Q: The target is a hemerythrin HHE cation binding domain protein from Peptoniphilaceae.

Target sequence: MYGIKVLEEEHDNILRFTTFIHGAIGEVLEGNRDIIKEVPAMIDFVRNYADAHHHGKEELILFNYMLEDLGPVAEKVVRQGMLVEHDQARHIISSLEENYVAYEQDPSTAKLVDVVGLLYNYAFLLEAHASRENTVVYPFAEKNLSAERLEAVNKETEDFEEEHRERREYYLRELERLEKTLKHGKNH

Starting minibinder: MEEALRAFLEVLERMAEEEDDLTIEMLLAVAEYYIENGNYEAALEYLEMALAYIMERRARRRR

Predicted structure:
């Protein structure tokens, strides 16, 4: 259905971003630290696309209906599962921002390890998170929400995408720009 | 039948305690939902998925 297809496509874009993160870490390990200058842009992408646009849409629309209609299983899967992971991702990004500022003010190998480690932790979390949503959460919602609710998800998703079209388009261009900054592993 | 599926669920819940894995926990929660709602074919599908995840994790690491 449209609303879930939009979310799945956003996961594809988020996985492009986490693939970029793995490439960026690889460049650092090979001695090229220039990519660390892009950490503010990475944080900006995460906060505006992965979080506000994607997770915010889930929380406002699909997950809201699941919590209203699907009882104790939605409490376990959504509130105790996916929403906890959304908050974990936000915490990782806040820590990354703090550690990036510290690294930029007084660079050291130990601080670089912290920045790289937080980037890796974010990518690892989001890869597993997207997989759980694609394989468990979205199929469960599509099969068990009523036709009326699924139509509401589709309509509200259409409205959300139009309202935030400029943000979506801007950050997808930013993702492409970030990908083009990599010197190795750009393919695959 | 429901009784056999609940027995299978119980076994997998005990095995899952050793894994500490959110995906396995979610699959089992969904399987239980389907048992409670009488959709035994879907319940079995989710129990089999949970077993596959448990077995894959055990094959990769617990040695």
């Amino acid at each position: 259905m449209y609303g879930i297809k939009v979310l799945e496509e956003e996961h594809d874009n988020i996985l492009r971003f986490t693939t970029f993160i793995h490439g960026a870490i690889g460049e650092v390990l090979e001695g090229n630290r220039d990519i660390i200058k892009e950490v503010p842009a990475m944080i900006d992408f995460v906060r505006n696309y992965a979080d506000a646009h994607h997770h915010g849409k889930e929380e406002l629309i699909l997950f809201n209906y699941m919590l209203e209609d699907l009882g104790p299983v939605a409490e376990k899967v959504v509130r105790q599962g996916m929403l906890v992971e959304h908050d974990q991702a936000r915490h990782i990004i806040s820590s990354l921002e703090e550690n990036y500022v510290a690294y930029e003010q007084d660079p050291s190998t130990a601080k670089l390890v912290d920045v790289v480690g937080l980037l890796y932790n974010y990518a690892f979390l989001l890869e597993a998170h997207a997989s759980r949503e694609n394989t468990v959460v979205y199929p469960f919602a599509e099969k068990n929400l009523s036709a009326e609710r699924l139509e509401a998800v589709n309509k509200e998703t259409e409205d959300f995408e139009e309202e935030h079209r400029e943000r979506r388009e801007y950050y997808l261009r930013e993702l492409e720009r970030l990908e083009k900054t990599l010197k190795h592993g750009k393919n695959h | 039948m429901e009784e056999a599926l609940r027995a299978f669920l119980e076994v997998l819940e005990r095995m899952a305690e050793e894994e500490d894995d959110l995906t396995i926990e979610m699959l089992l929660a969904v399987a239980e939902y389907y048992i409670e709602n009488g959709n035994y074919e879907a319940a079995l599908e989710y129990l089999e998925m949970a077993l596959a995840y448990i077995m894959e994790r055990r094959a990769r690491r617990r040695r």

A: All structures and binding effects here are computed, and would need experiments to confirm them.

Q: What does glycine in place of the binder's Asp20 do?

A: Computed binding is essentially unchanged, so the starting design stays. Neither residue makes lasting contact with the target from this loop position.

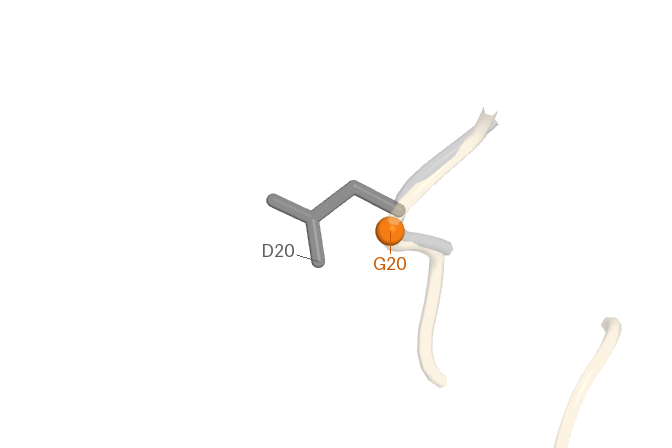
Glycine in place of Asp20, with the old side chain gray and the new residue orange; target residues, blue in close-ups, are too distant to appear. Throughout, dashed lines are the polar contacts of just the one model drawn; a bond that most other predictions lack is treated as absent in the text.

Q: What about serine in place of Leu22, leucine in place of Met26 and aspartate in place of Ala29?

A: Predicted affinity falls sharply. In the starting binder's second helix, Leu22 rests against the target's Gly81, Glu85 and Arg132, Met26 against Val77, Met82, Arg132 and Val136, and Ala29 against Lys76. The variant cannot be placed reliably on the target. Making this face more polar may be responsible, but the replacements cannot be judged separately.

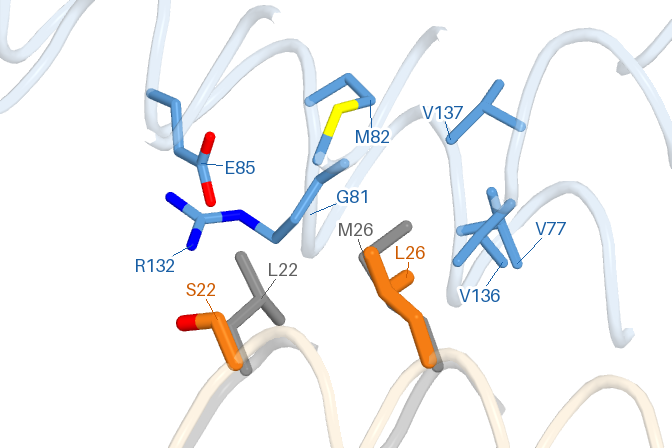
Leucine in place of Met26 and serine in place of Leu22, near target Val77, Met82, Glu85 and Arg132.

Q: How does the starting design fare with glycine in place of Asp20, methionine in place of Leu27 and glutamine in place of Tyr34?

A: The combination is computed to be unfavorable. Gly20 stays off the target, and Met27 keeps leucine's contact with target Val136. Tyr34 lies against target Phe140 and hydrogen-bonds to Asn144, whereas Gln34 only grazes them. Binder Leu22 also leaves target Glu85. These losses may outweigh a new hydrogen bond from binder Tyr46 to the target's Phe140 backbone.

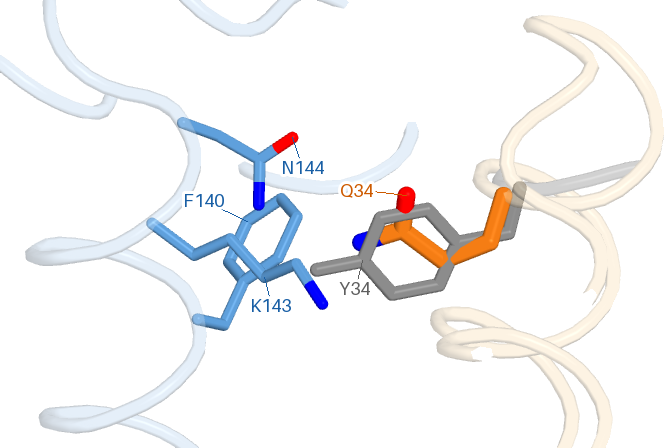
Glutamine in place of Tyr34, beside target Phe140, Lys143 and Asn144.

Q: And tryptophan in place of Tyr33?

A: Computed binding goes down relative to the start. Either ring reaches from the second helix to target Val73, Phe140 and Asn144, so the contacts do not explain the drop.

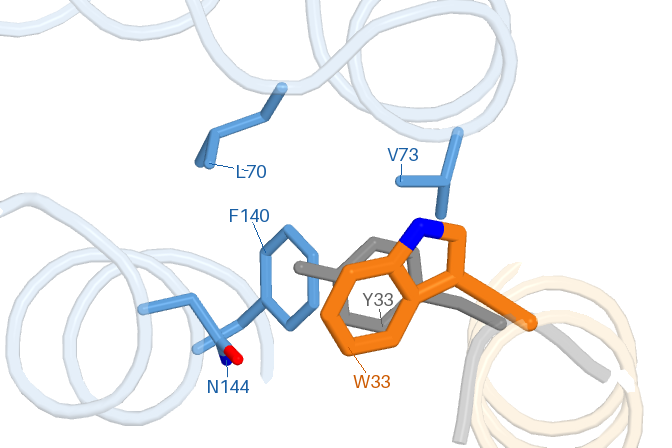
Tryptophan in place of Tyr33, with target Leu70, Val73, Phe140 and Asn144.

Q: What happens with lysine in place of Met26, alanine in place of Val30 and lysine in place of Tyr33?

A: This is predicted to be strongly deleterious, and no dependable complex emerges. The original side chains cover a largely nonpolar target patch, including Val73, Val77, Met82, Val136 and Phe140. Charged lysines probably suit it poorly, and alanine offers Phe140 less surface than valine does.

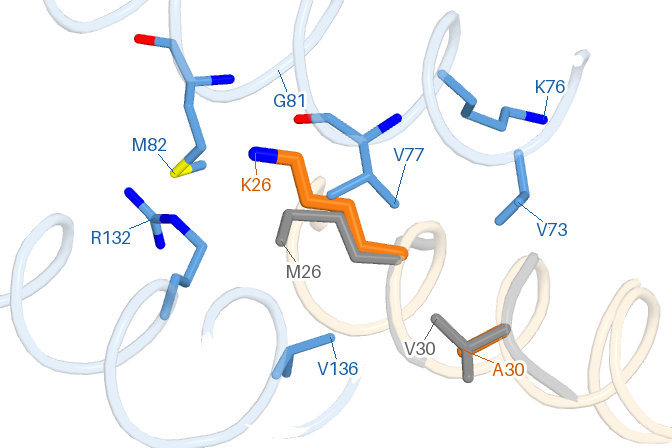
Lysine in place of Met26 and alanine in place of Val30, overlaid on the earlier pose near target Val73, Val77, Met82 and Val136.

Q: What about aspartate in place of Glu25, glutamine in place of Tyr34 and phenylalanine in place of Tyr46?

A: Predicted affinity rises, making this the best design so far. On the binder's third helix, Tyr46 only brushes target Pro139 and Phe140, while Phe46, lacking the hydroxyl, settles against both and Lys143. Gln34 keeps a hydrogen bond to target Asn144, and Asp25 grazes target Lys76, which Glu25 does not steadily reach.

Binder Val30 gains target Val136, and binder Glu45 forms a salt bridge with Lys143, though binder Leu22 loses Gly81 and Glu85. Closer seating of the third helix plausibly helps, but no single replacement can take the credit.

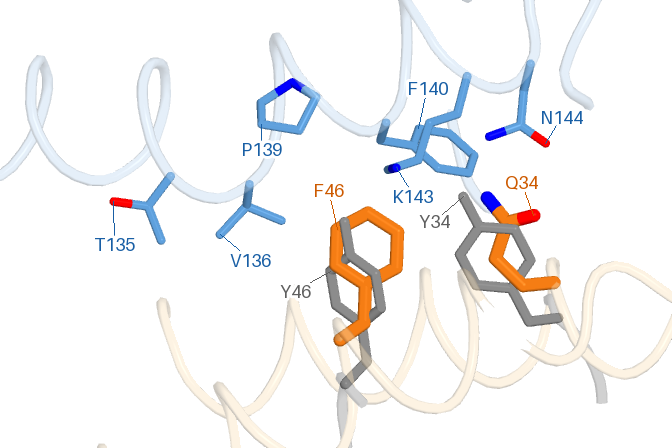
Glutamine in place of Tyr34 and phenylalanine in place of Tyr46, with target Pro139, Phe140, Lys143 and Asn144.

Q: From there, what follows from serine in place of Thr23, tyrosine in place of Gln34 and tyrosine in place of Phe46?

A: Computed binding goes down. Ser23 keeps threonine's contact with target Arg132 and adds a hydrogen bond, and Tyr34 regains target Phe140. However, Tyr46 only skims target Pro139, and the binder loses both the Glu45 salt bridge and Val30's contact with target Val136. Packing around position 46 may matter more than added hydrogen bonds.

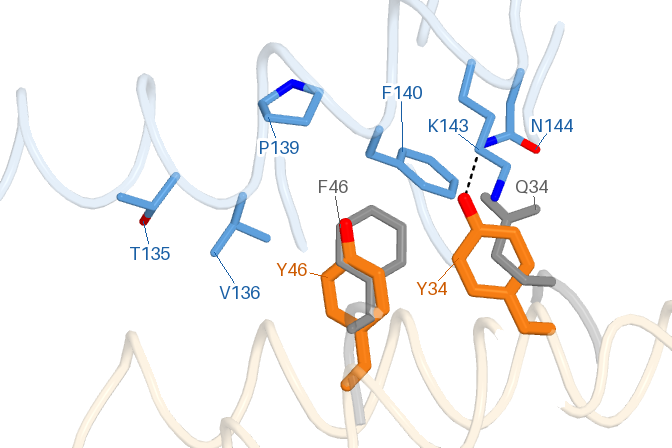
Tyrosine in place of both Gln34 and Phe46, near target Pro139, Phe140, Lys143 and Asn144.

Q: What about phenylalanine in place of Leu22, valine in place of Leu27 and glutamate in place of Ala29?

A: Together they are computed to be unfavorable. Phe22 meets target Lys76, Gln80 and Gly81 instead of Arg132, Val27 retains target Val136, and Glu29 adds a salt bridge to Lys76. Meanwhile, binder Met26 loses target Met82 and Arg132, and binder Val30 loses Val136. The new charge pair apparently cannot offset the rearranged packing.

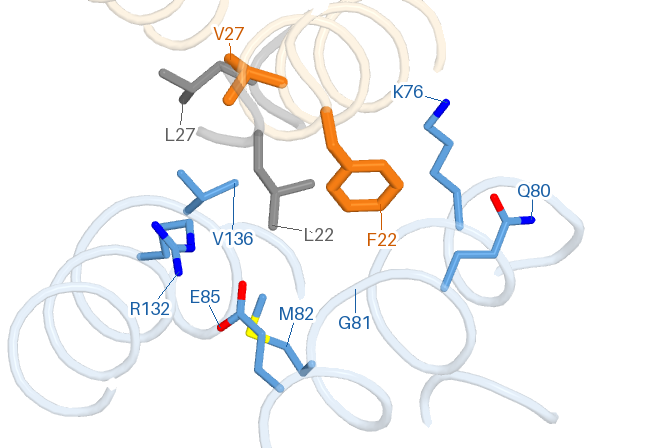
Phenylalanine in place of Leu22 and valine in place of Leu27, with target Lys76, Gln80, Gly81, Arg132 and Val136.

Q: And leucine in place of Met26, alone?

A: It is predicted to be beneficial, and this becomes the best design so far. Methionine touches target Val77, Met82, Arg132 and Val136, while leucine sits against Lys76 and Val77. The shorter, branched side chain may fit more neatly or give up less flexibility on binding. This suggests that its earlier companions, Ser22 and Asp29, account for that drop, although the background differs.

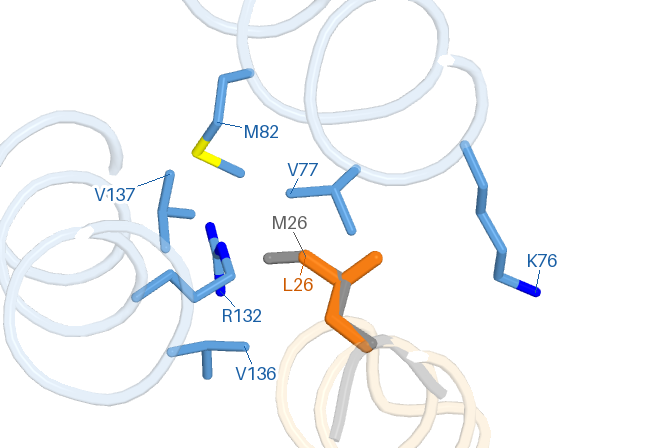
Leucine in place of Met26, among target Lys76, Val77, Met82, Arg132 and Val136.

Q: What does alanine in place of Arg62 do?

A: It is predicted to be neutral and is not kept. Neither side chain engages the target from the end of the third helix.

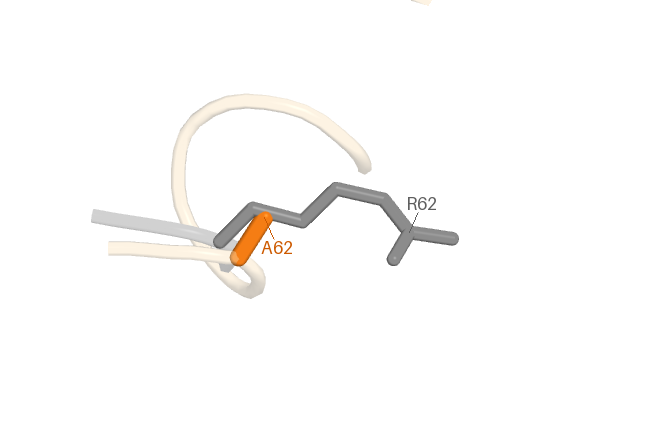
Alanine in place of Arg62, with no target residue near enough to draw.

Q: How about glutamate in place of Val11, histidine in place of Asn37 and aspartate in place of Glu48?

A: Computed binding goes up, and all three join the best design so far. They lie on the first, second and third helices respectively. None touches the target consistently before or after, so the contacts leave this gain unexplained.

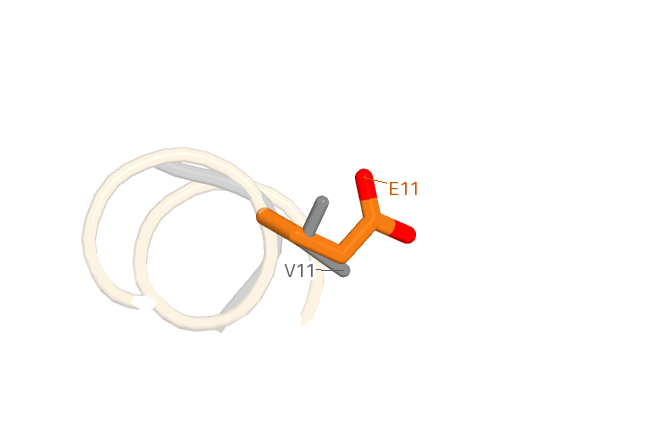
Glutamate in place of Val11, with no target residue within drawing range.

Q: What comes of phenylalanine in place of Leu27, arginine in place of Tyr33 and isoleucine in place of Ala42?

A: Predicted affinity falls steeply, with no trustworthy bound arrangement. Beforehand, Leu27 touches target Val136, Tyr33 meets target Leu70, Val73, Phe140 and Asn144, and Ala42, on the third helix, adjoins target Lys143. Arginine may put charge into a nonpolar patch, and isoleucine may crowd Lys143, but neither is isolated.

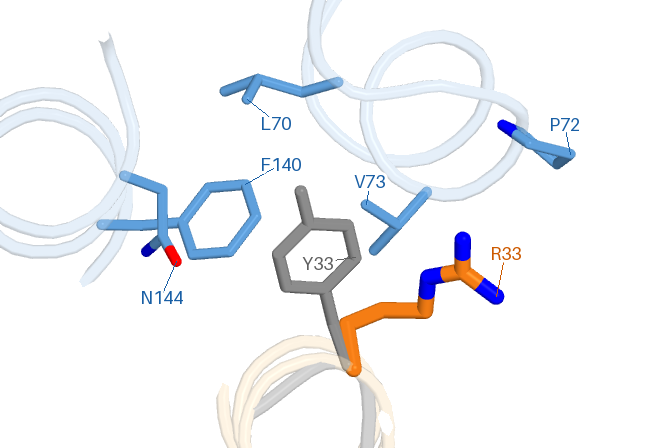
Arginine in place of Tyr33, overlaid on the earlier pose near target Leu70, Val73, Phe140 and Asn144.

Q: And threonine in place of Tyr53?

A: Computed binding holds about level, and tyrosine stays. Threonine loses the ring's contact from the third helix to target Thr135, suggesting that this contact contributes little.

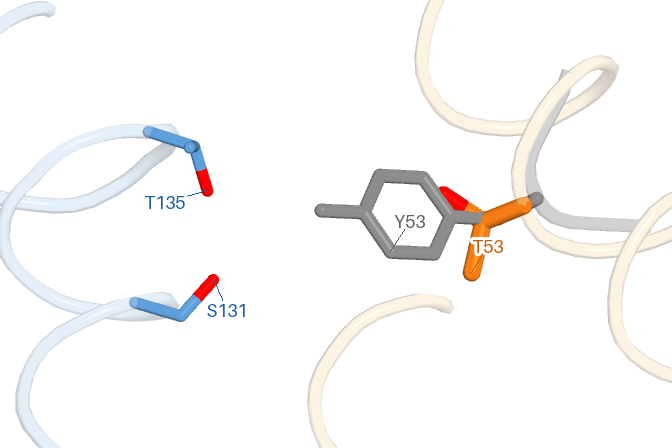
Threonine in place of Tyr53, near target Ser131 and Thr135.

Q: What does phenylalanine in place of Leu27 do by itself?

A: The replacement is predicted to be neutral, so leucine remains. The ring keeps target Val136 and adds Thr135, while binder Leu26 loses target Lys76, perhaps an even trade. That points toward Arg33, Ile42 or the combination as the source of the earlier steep fall.

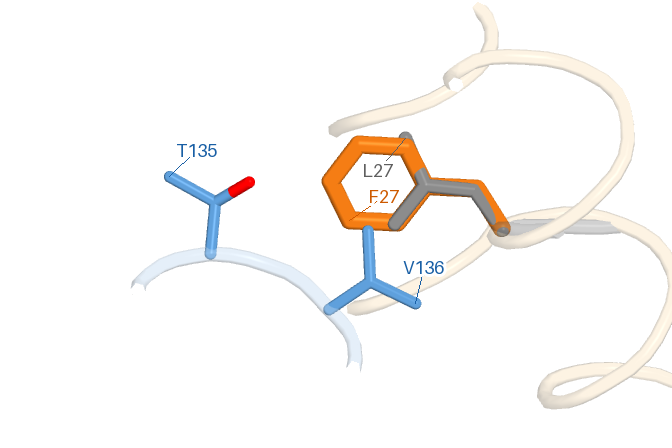
Phenylalanine in place of Leu27, beside target Thr135 and Val136.

Q: What about glycine in place of Asp20, tyrosine in place of Gln34 and tryptophan in place of Tyr53?

A: Predicted affinity falls. Gly20 remains uninvolved, Trp53 loses target Thr135, and Tyr34 adds packing against target Phe140 and Asn144 while keeping the hydrogen bond. Binder Leu22 and Leu26 gain contacts around target Glu85 and Arg132, but binder Leu26, Val30 and Tyr33 lose target Lys76, Val136 and Leu70 respectively. The bulkier Tyr34 may shift the helix, though Trp53 could also contribute.

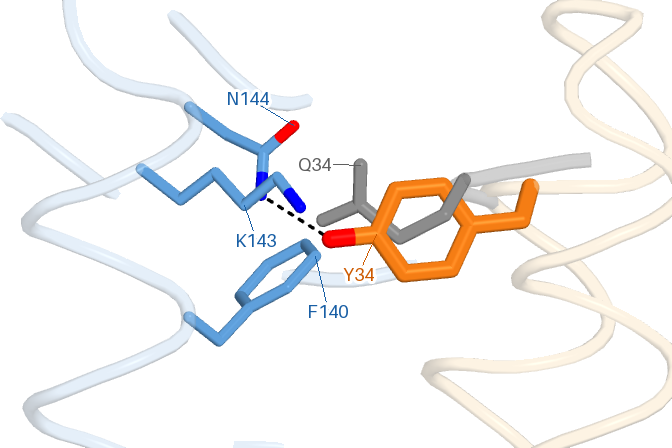
Tyrosine in place of Gln34, with target Phe140, Lys143 and Asn144.

Q: Which design is best overall?

A: The one carrying Glu11, Asp25, Leu26, Gln34, His37, Phe46 and Asp48. Its computed binding is far better than the start's, and its interface is confidently modelled.

Final sequence: MEEALRAFLEELERMAEEEDDLTIDLLLAVAEYQIEHGNYEAALEFLDMALAYIMERRARRRR

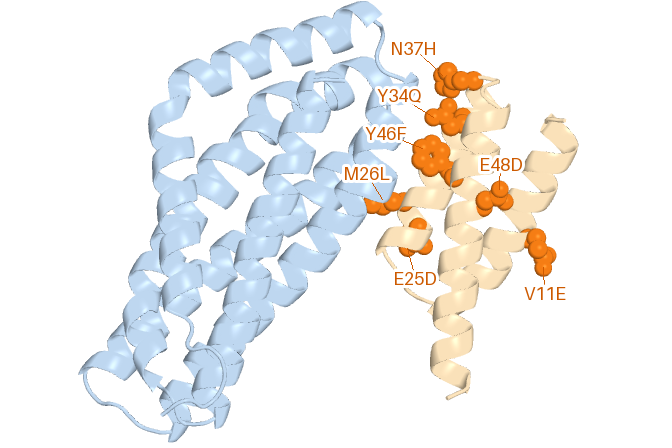
The final complex, with the target pale blue, the binder pale orange and side chains differing from the start as orange spheres.

Q: What does this target want from a binder?

A: The predictions favor a largely nonpolar face on the second helix: Leu26 against target Lys76 and Val77, leucine or phenylalanine at 27 against Val136, Val30 against Val136 and Phe140, and Tyr33 against Leu70, Val73 and Phe140. Alongside, binder Leu22 and Thr23 meet target Arg132, and small Ala29 meets Lys76.

They also favor polar Gln34 together with nonpolar Phe46, the former hydrogen-bonding to target Asn144 and the latter covering Pro139 and Phe140. The binder's small Ala42 and acidic Glu45 face target Lys143.

The predictions argue against tryptophan at binder position 33 and, on evidence from combined replacements only, against tyrosine at 34 and 46, positive charge at 26 and 33, or acidic residues at 29. An extra hydrogen bond or salt bridge is no guarantee of higher predicted affinity when the surrounding packing shifts.